# Nanobody variants against a DUF465 domain-containing protein

The nanobody covers a mostly helical surface of a DUF465 domain-containing protein from Alphaproteobacteria. Two stretches of helix and an adjoining loop form the site, which mixes nonpolar side chains with polar and charged ones. All structures and effects on binding described here come from computation, not from measurement.

Target sequence: MNEIEKNHLVKIISRLCHEHRDLKMTIKSMRQTDQHQDIQMQKLINRRDQIKAVIKTLNEKLIPDIIA

Starting nanobody: QVQLQESGGGLVQAGGSLRLSCTTSGFSISLYIMSWFRQAPGEEREFVGEISGSGGSTRYADSVKGRFTISRDNAKNTFYLQMNSLKTEDTAVYYCARGLRGLDPDELDLYGPWGQGTQVTVSS

Folding the sequences together gives this model.
């Protein structure tokens, strides 16, 4: 992976990290206000977990020893 | 191989200073956020601070602001934690880790690779 591709990948991961953090805060806020909309909250939880899985997969592409 | 190695830990009196180093190999630190964490006995790993790949941006936990400074030397693939005005509460194993911009320090499994840690003990 060349430096341009690495820079692009790092920017994508950073955007996903910010979105993951925002979802965590939203879910925490919904729990603290006793707004228990089980279907809506579960959708946000699923999206948060899906984004974390993508971050982990992309972050592994930045580690050179994965290839070995 | 990606590796991180902390060094510089030891025993120091309260009010003293200590400088930790994290030497890296297998990747360029300029692309990443490089972070320091610490773990006291019986506690979870806690964020201490981080430095951007350019070195132009640092961030610190409130408990260490004004006392700790992170810096880096890209030619040596090394970054540092300068600890001043040490308190007994700063006693912990200190770890360096590779991170990315925007990571939440509570998501420890998104950080890495990690170093093996260096013990810092602050006596009264």
């Amino acid at each position: 992976m060349n430096e341009i591709e690495k820079n692009h990948l790092v920017k994508i991961i950073s955007r996903l990290c910010h979105e993951h953090r925002d979802l965590k805060m939203t879910i925490k806020s919904m729990r603290q206000t006793d707004q228990h909309q089980d279907i809506q909250m579960q959708k946000l939880i699923n999206r948060r977990d899906q984004i974390k899985a993508v971050i982990k997969t992309l972050n592994e592409k930045l580690i050179p020893d994965i290839i070995a | 191989q990606v590796q991180l190695q902390e060094s510089g830990g030891g025993l120091v009196q309260a009010g003293g200073s200590l400088r930790l180093s994290c030497t890296t190999s297998g990747f360029s630190i300029s692309l990443y956020i490089m972070s320091w964490f610490r773990q006291a006995p019986g506690e979870e790993r806690e964020f201490v601070g981080e430095i951007s790949g350019s070195g132009g941006s640092t961030r610190y936990a409130d408990s260490v602001k004004g006392r700790f400074t992170i810096s880096r030397d890209n030619a040596k693939n090394t970054f540092y934690l300068q600890m001043n005005s040490l308190k007994t509460e700063d006693t912990a194993v200190y770890y360096c880790a590779r991170g990315l911009r925007g990571l939440d320090p509570d998501e420890l499994d998104l950080y890495g690779p990690w170093g093996q840690g260096t013990q810092v003990t602050v006596s009264s």

Numbering runs sequentially along each chain and follows no antibody scheme. The starting nanobody makes most of its contacts through CDR3. Each step is compared with the working design, the best variant up to that point.

1. L31->E replaces a CDR1 leucine that rests against target K6. Predicted affinity is about the same, and the working design stands. The glutamate forms a salt bridge with K6 but also lies near target E3, so attraction and repulsion may cancel. Binder L100 loses contact with target V10.

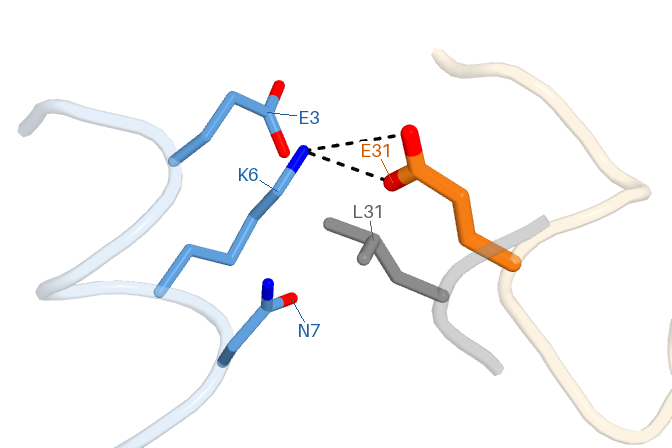
L31->E beside target E3, K6 and N7, with the old side chain in gray, the new one in orange and target residues in blue. The close-ups each come from a single predicted structure, whose polar contacts are dashed; the text goes by what most predictions agree on, which may be fewer bonds.

2. R101->Y + L103->N alters CDR3, where R101 makes a backbone hydrogen bond to target S14 and L103 lies against target C17. The variant ranks lower and is set aside. It cannot be placed reliably on the target. A polar amide may be a poor partner for C17, although the two substitutions are not separated here.

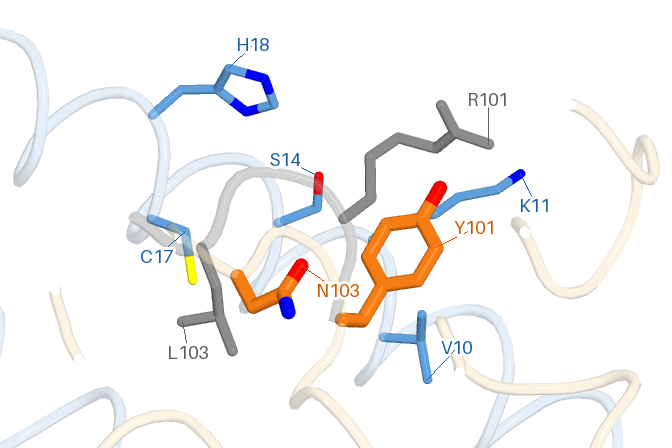
R101->Y + L103->N laid onto the earlier design's pose, near target V10, S14, C17 and H18.

3. G26->A + G112->R replaces a CDR1 glycine that grazes target P64 and a CDR3 glycine with no lasting contact. Predicted affinity is much higher, and the variant becomes the working design. A26 only brushes target P64 and I66, while R112 forms a salt bridge with target E60 and lies against I63. The arginine's reach and charge offer a plausible explanation, but neither substitution is tested alone.

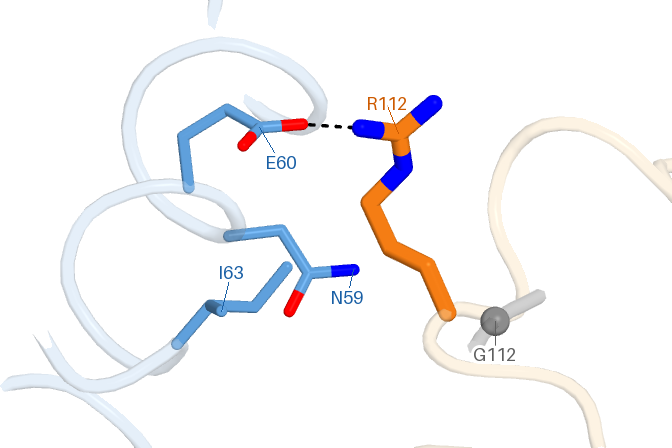
G112->R with target N59, E60 and I63.

4. S54->A + R101->N changes a CDR2 serine with no stable target contact and the arginine that bonds to target S14. The pair is predicted to be neutral and is not kept. A54 also finds no partner, whereas N101 retains the backbone bond and adds a hydrogen bond to target H18. Binder Q3 gains contact with target I66 and binder R98 releases target L62, so gains and losses may balance.

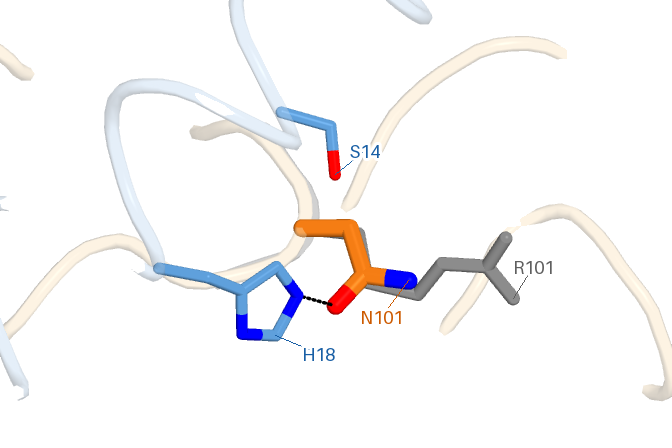
R101->N with target S14 and H18.

5. R98->W replaces a CDR3 arginine that touches target L62 and hydrogen-bonds to its backbone. Predicted affinity is lower, so the arginine stays. W98 has no persistent contact, and among other rearrangements binder D109 loses its salt bridge with target K56. The rigid ring probably cannot reproduce the reach of a flexible hydrogen-bond donor.

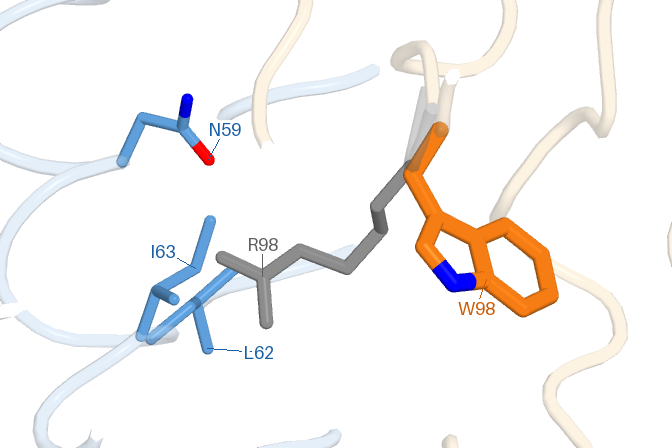
R98->W with target N59, L62 and I63.

6. L110->W enlarges a CDR3 leucine that sits against target K52, I55 and K56 and makes a backbone hydrogen bond to N59. This variant ranks far lower and is dropped. No dependable binding arrangement emerges, which suggests that the space between I55 and the lysines' hydrocarbon stems cannot take an indole ring.

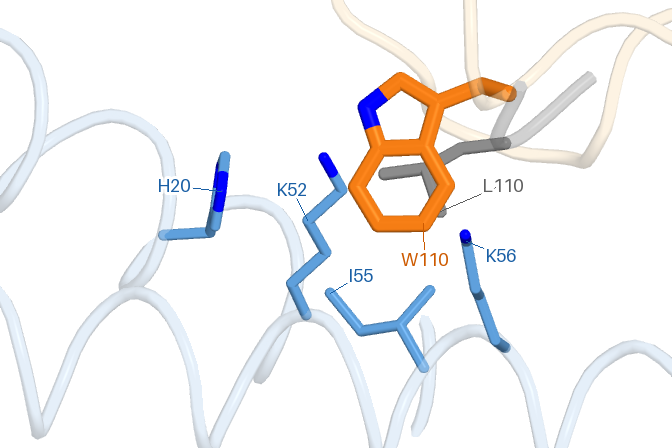
L110->W with target H20, K52, I55 and K56.

7. L103->A shortens the leucine that contacts target C17. The substitution is predicted to be strongly deleterious, and leucine is retained. A103 no longer reaches the target, and the nanobody shifts, separating its R98 from target L62 and its L100 from target V10 while forming other contacts. L103 therefore seems to be a nonpolar anchor that helps position the loop.

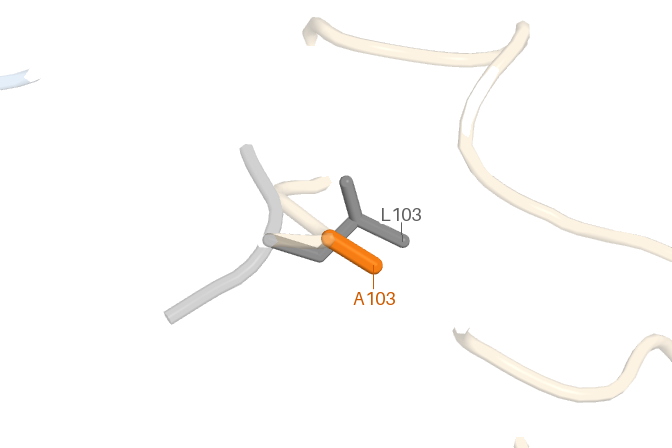
L103->A, with the old binder laid onto the new pose and no target residue close enough to draw.

8. L100->G + R101->I changes the CDR3 leucine that touches target V10 and I13, along with its neighbour bonded to target S14. Predicted affinity is much lower, and neither is adopted. The variant's placement is uncertain. Glycine removes a nonpolar side chain and may loosen the loop, though the branched isoleucine could also contribute.

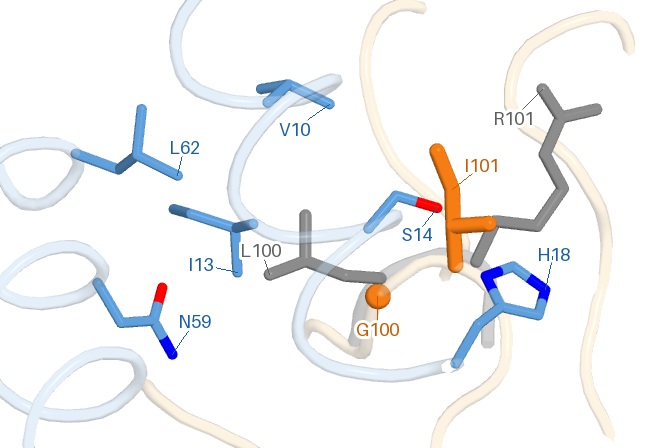
L100->G + R101->I laid onto the earlier design's pose, near target V10, I13, S14, H18, N59 and L62.

9. Y32->R + D104->S replaces a CDR1 tyrosine resting on target V10 and a CDR3 aspartate paired with target K24. The result ranks far below the working design and is discarded. The model settles on no clear complex. Both substitutions make the binder more positive against a lysine-rich site, and each removes a side chain suited to its partner, so either could be responsible.

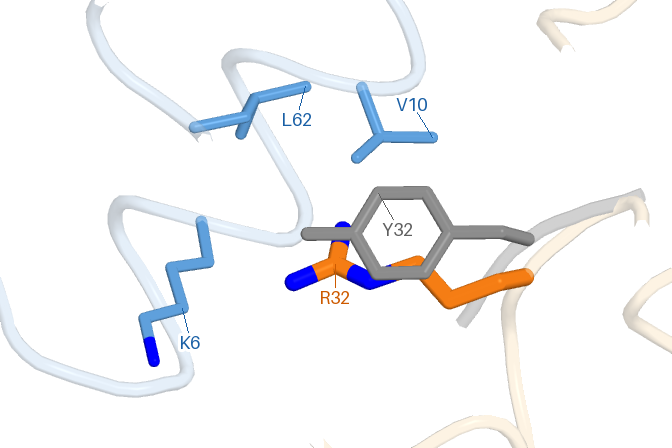
Y32->R laid onto the earlier design's pose, near target K6, V10 and L62.

10. G102->I adds a side chain where CDR3 skims target S14, C17, H18 and R21. It is predicted to be strongly deleterious, so glycine remains. With no trustworthy pose, the cause can only be inferred: isoleucine may collide with the helix, or the loop may need backbone angles that favor glycine.

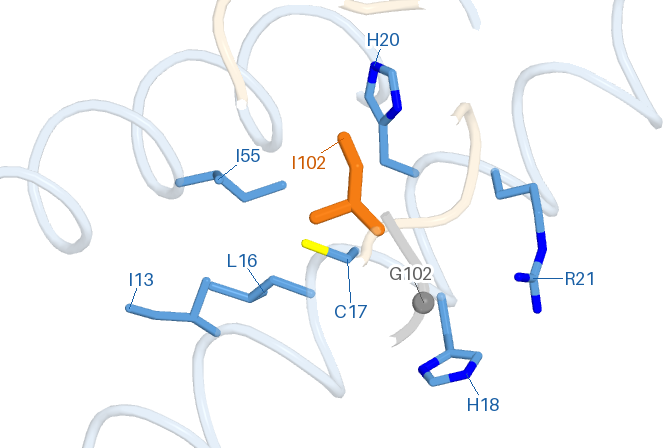
G102->I laid onto the earlier design's pose, among target residues including I13, C17, H18, H20 and R21.

11. L110->F returns to the leucine beside target K52, I55 and K56. Predicted affinity is far lower, and the working design is unchanged. As with tryptophan, the binding geometry is unresolved. The two aromatic variants together suggest that this site needs the smaller, nonplanar shape of leucine.

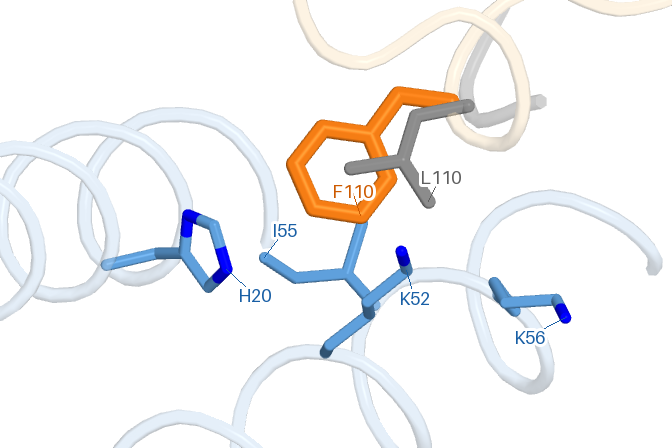
L110->F with target H20, K52, I55 and K56.

12. S52->D changes a CDR2 serine that has no regular contact with the target. The variant ranks higher and is carried forward. D52 makes no regular contact either, and binder L100 loses touch with target V10, so the contacts do not explain the gain. Longer-range attraction to the target's basic residues is one possibility.

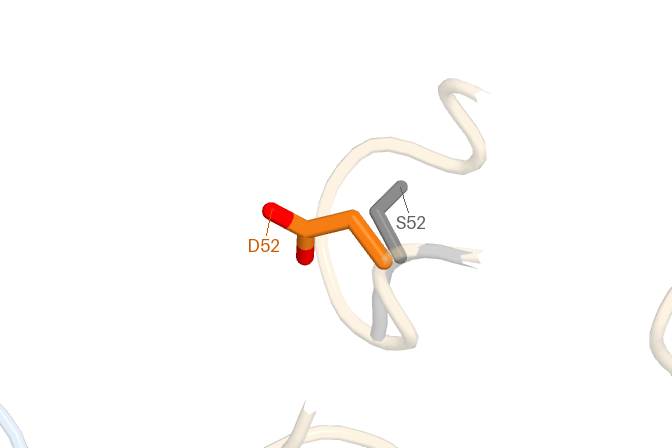
S52->D, with no target residue close enough to draw.

13. L100->F enlarges a leucine that now touches only target I13. The substitution is predicted to be beneficial and joins the working design. F100 keeps I13 and also reaches target V10, N59 and L62. The ring probably fills the largely nonpolar space between the two helical stretches more completely.

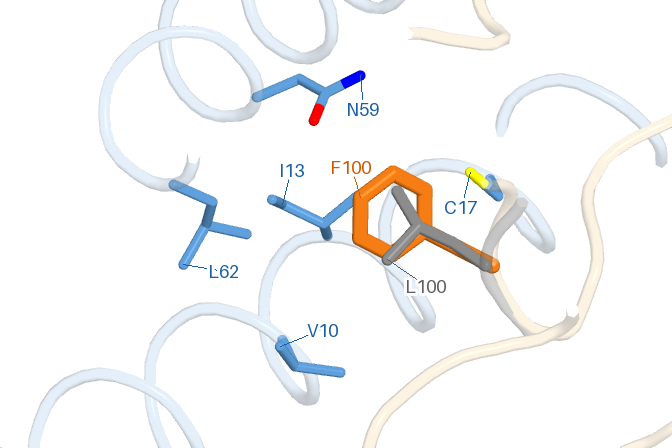
L100->F with target V10, I13, C17, N59 and L62.

14. R101->D reverses the charge of the residue that makes a backbone hydrogen bond to target S14. Predicted affinity is essentially unchanged, and arginine is kept. D101 hydrogen-bonds to target H18 instead, and binder Q1 meets target I66. Charge appears to matter little at this position.

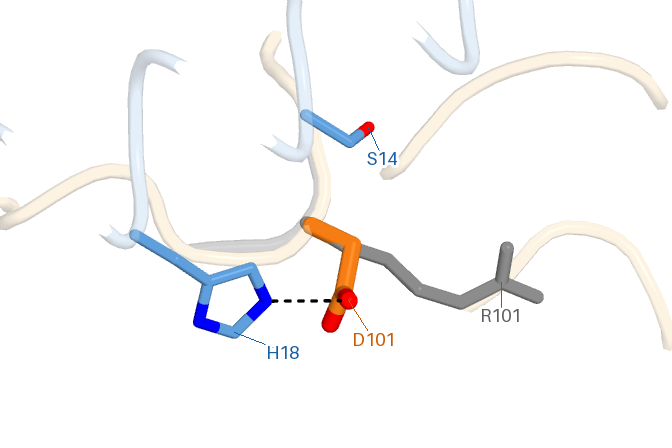
R101->D with target S14 and H18.

15. R101->D + D109->E repeats that substitution and lengthens a CDR3 aspartate that forms salt bridges with target K52 and K56. The variant ranks about level with the working design and does not replace it. D101 bonds to both target S14 and H18. E109 preserves the salt bridges while leaning on K52 in place of K56, presumably because the flexible lysines adjust to either acid.

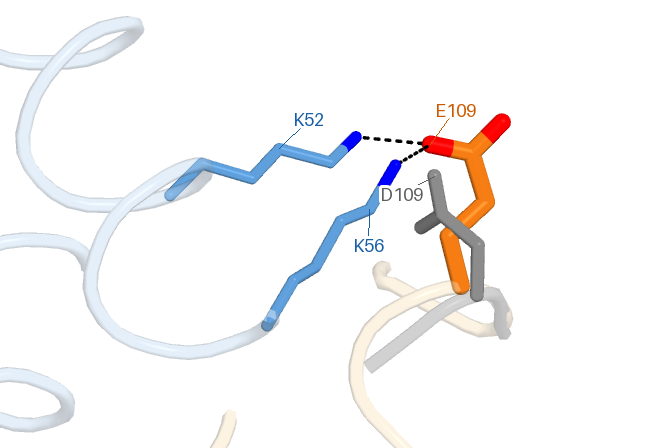
D109->E with target K52 and K56.

16. R98->F + E107->R replaces the arginine now bonded to target N59 and L62, and a CDR3 glutamate that touches target H20 and pairs with K24 and K52. The combination is predicted to be strongly deleterious and is rejected. F98 holds no contact, R107 brings positive charge against K52, and binder D109 loses its salt bridges. New contacts from binder L31 to target N7, V10 and K11 evidently do not compensate. Repulsion and lost hydrogen bonds are both likely causes, in unknown proportion.

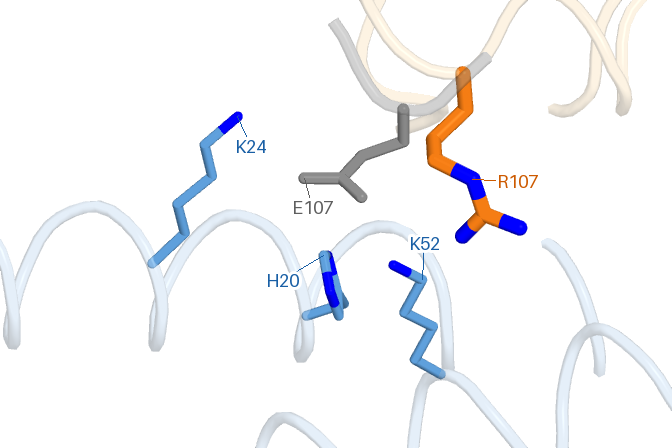
E107->R with target H20, K24 and K52.

The best design overall is that of step 13, which carries G26->A + S52->D + L100->F + G112->R. Its predicted affinity is much higher than that of the starting nanobody, and its interface is modelled with confidence.

Final nanobody: QVQLQESGGGLVQAGGSLRLSCTTSAFSISLYIMSWFRQAPGEEREFVGEIDGSGGSTRYADSVKGRFTISRDNAKNTFYLQMNSLKTEDTAVYYCARGFRGLDPDELDLYRPWGQGTQVTVSS

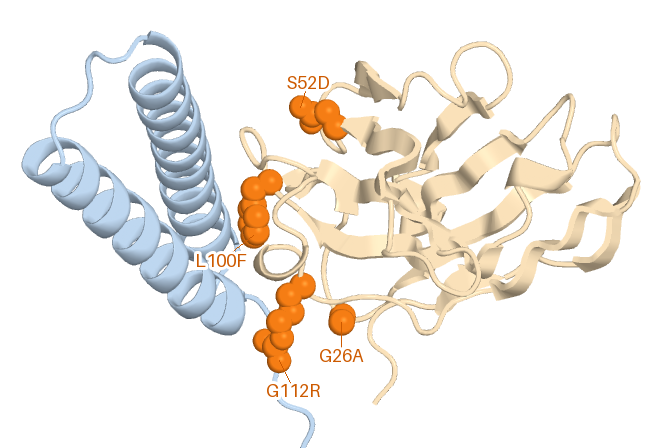
The final complex, with the target in pale blue, the binder in pale orange and side chains that differ from the start as orange spheres.

The predictions favor an interface carried by CDR3, with nonpolar side chains sized to their sites. These are phenylalanine at binder position 100 against target V10, I13 and L62, leucine at 103 against C17, and leucine at 110 beside I55. Glycine suits position 102, where the loop passes close to the helix.

Around this core, the favored designs keep acids at binder positions 104, 107 and 109, facing target K24, K52 and K56, and arginine at 98 to bond with the backbone of target L62. Position 101 tolerates arginine, asparagine or aspartate, and aspartate at 52 helps without direct contact. Arginine at 112 is favored together with alanine at 26, although in the final model it keeps only its contact with target I63 and not the E60 salt bridge.

The predictions argue against aromatic rings at binder positions 98 and 110, bulk at 102 and truncation at 103. On the weaker evidence of paired substitutions, they also disfavor glycine at 100, arginine at 32 or 107, and loss of the acid at 104.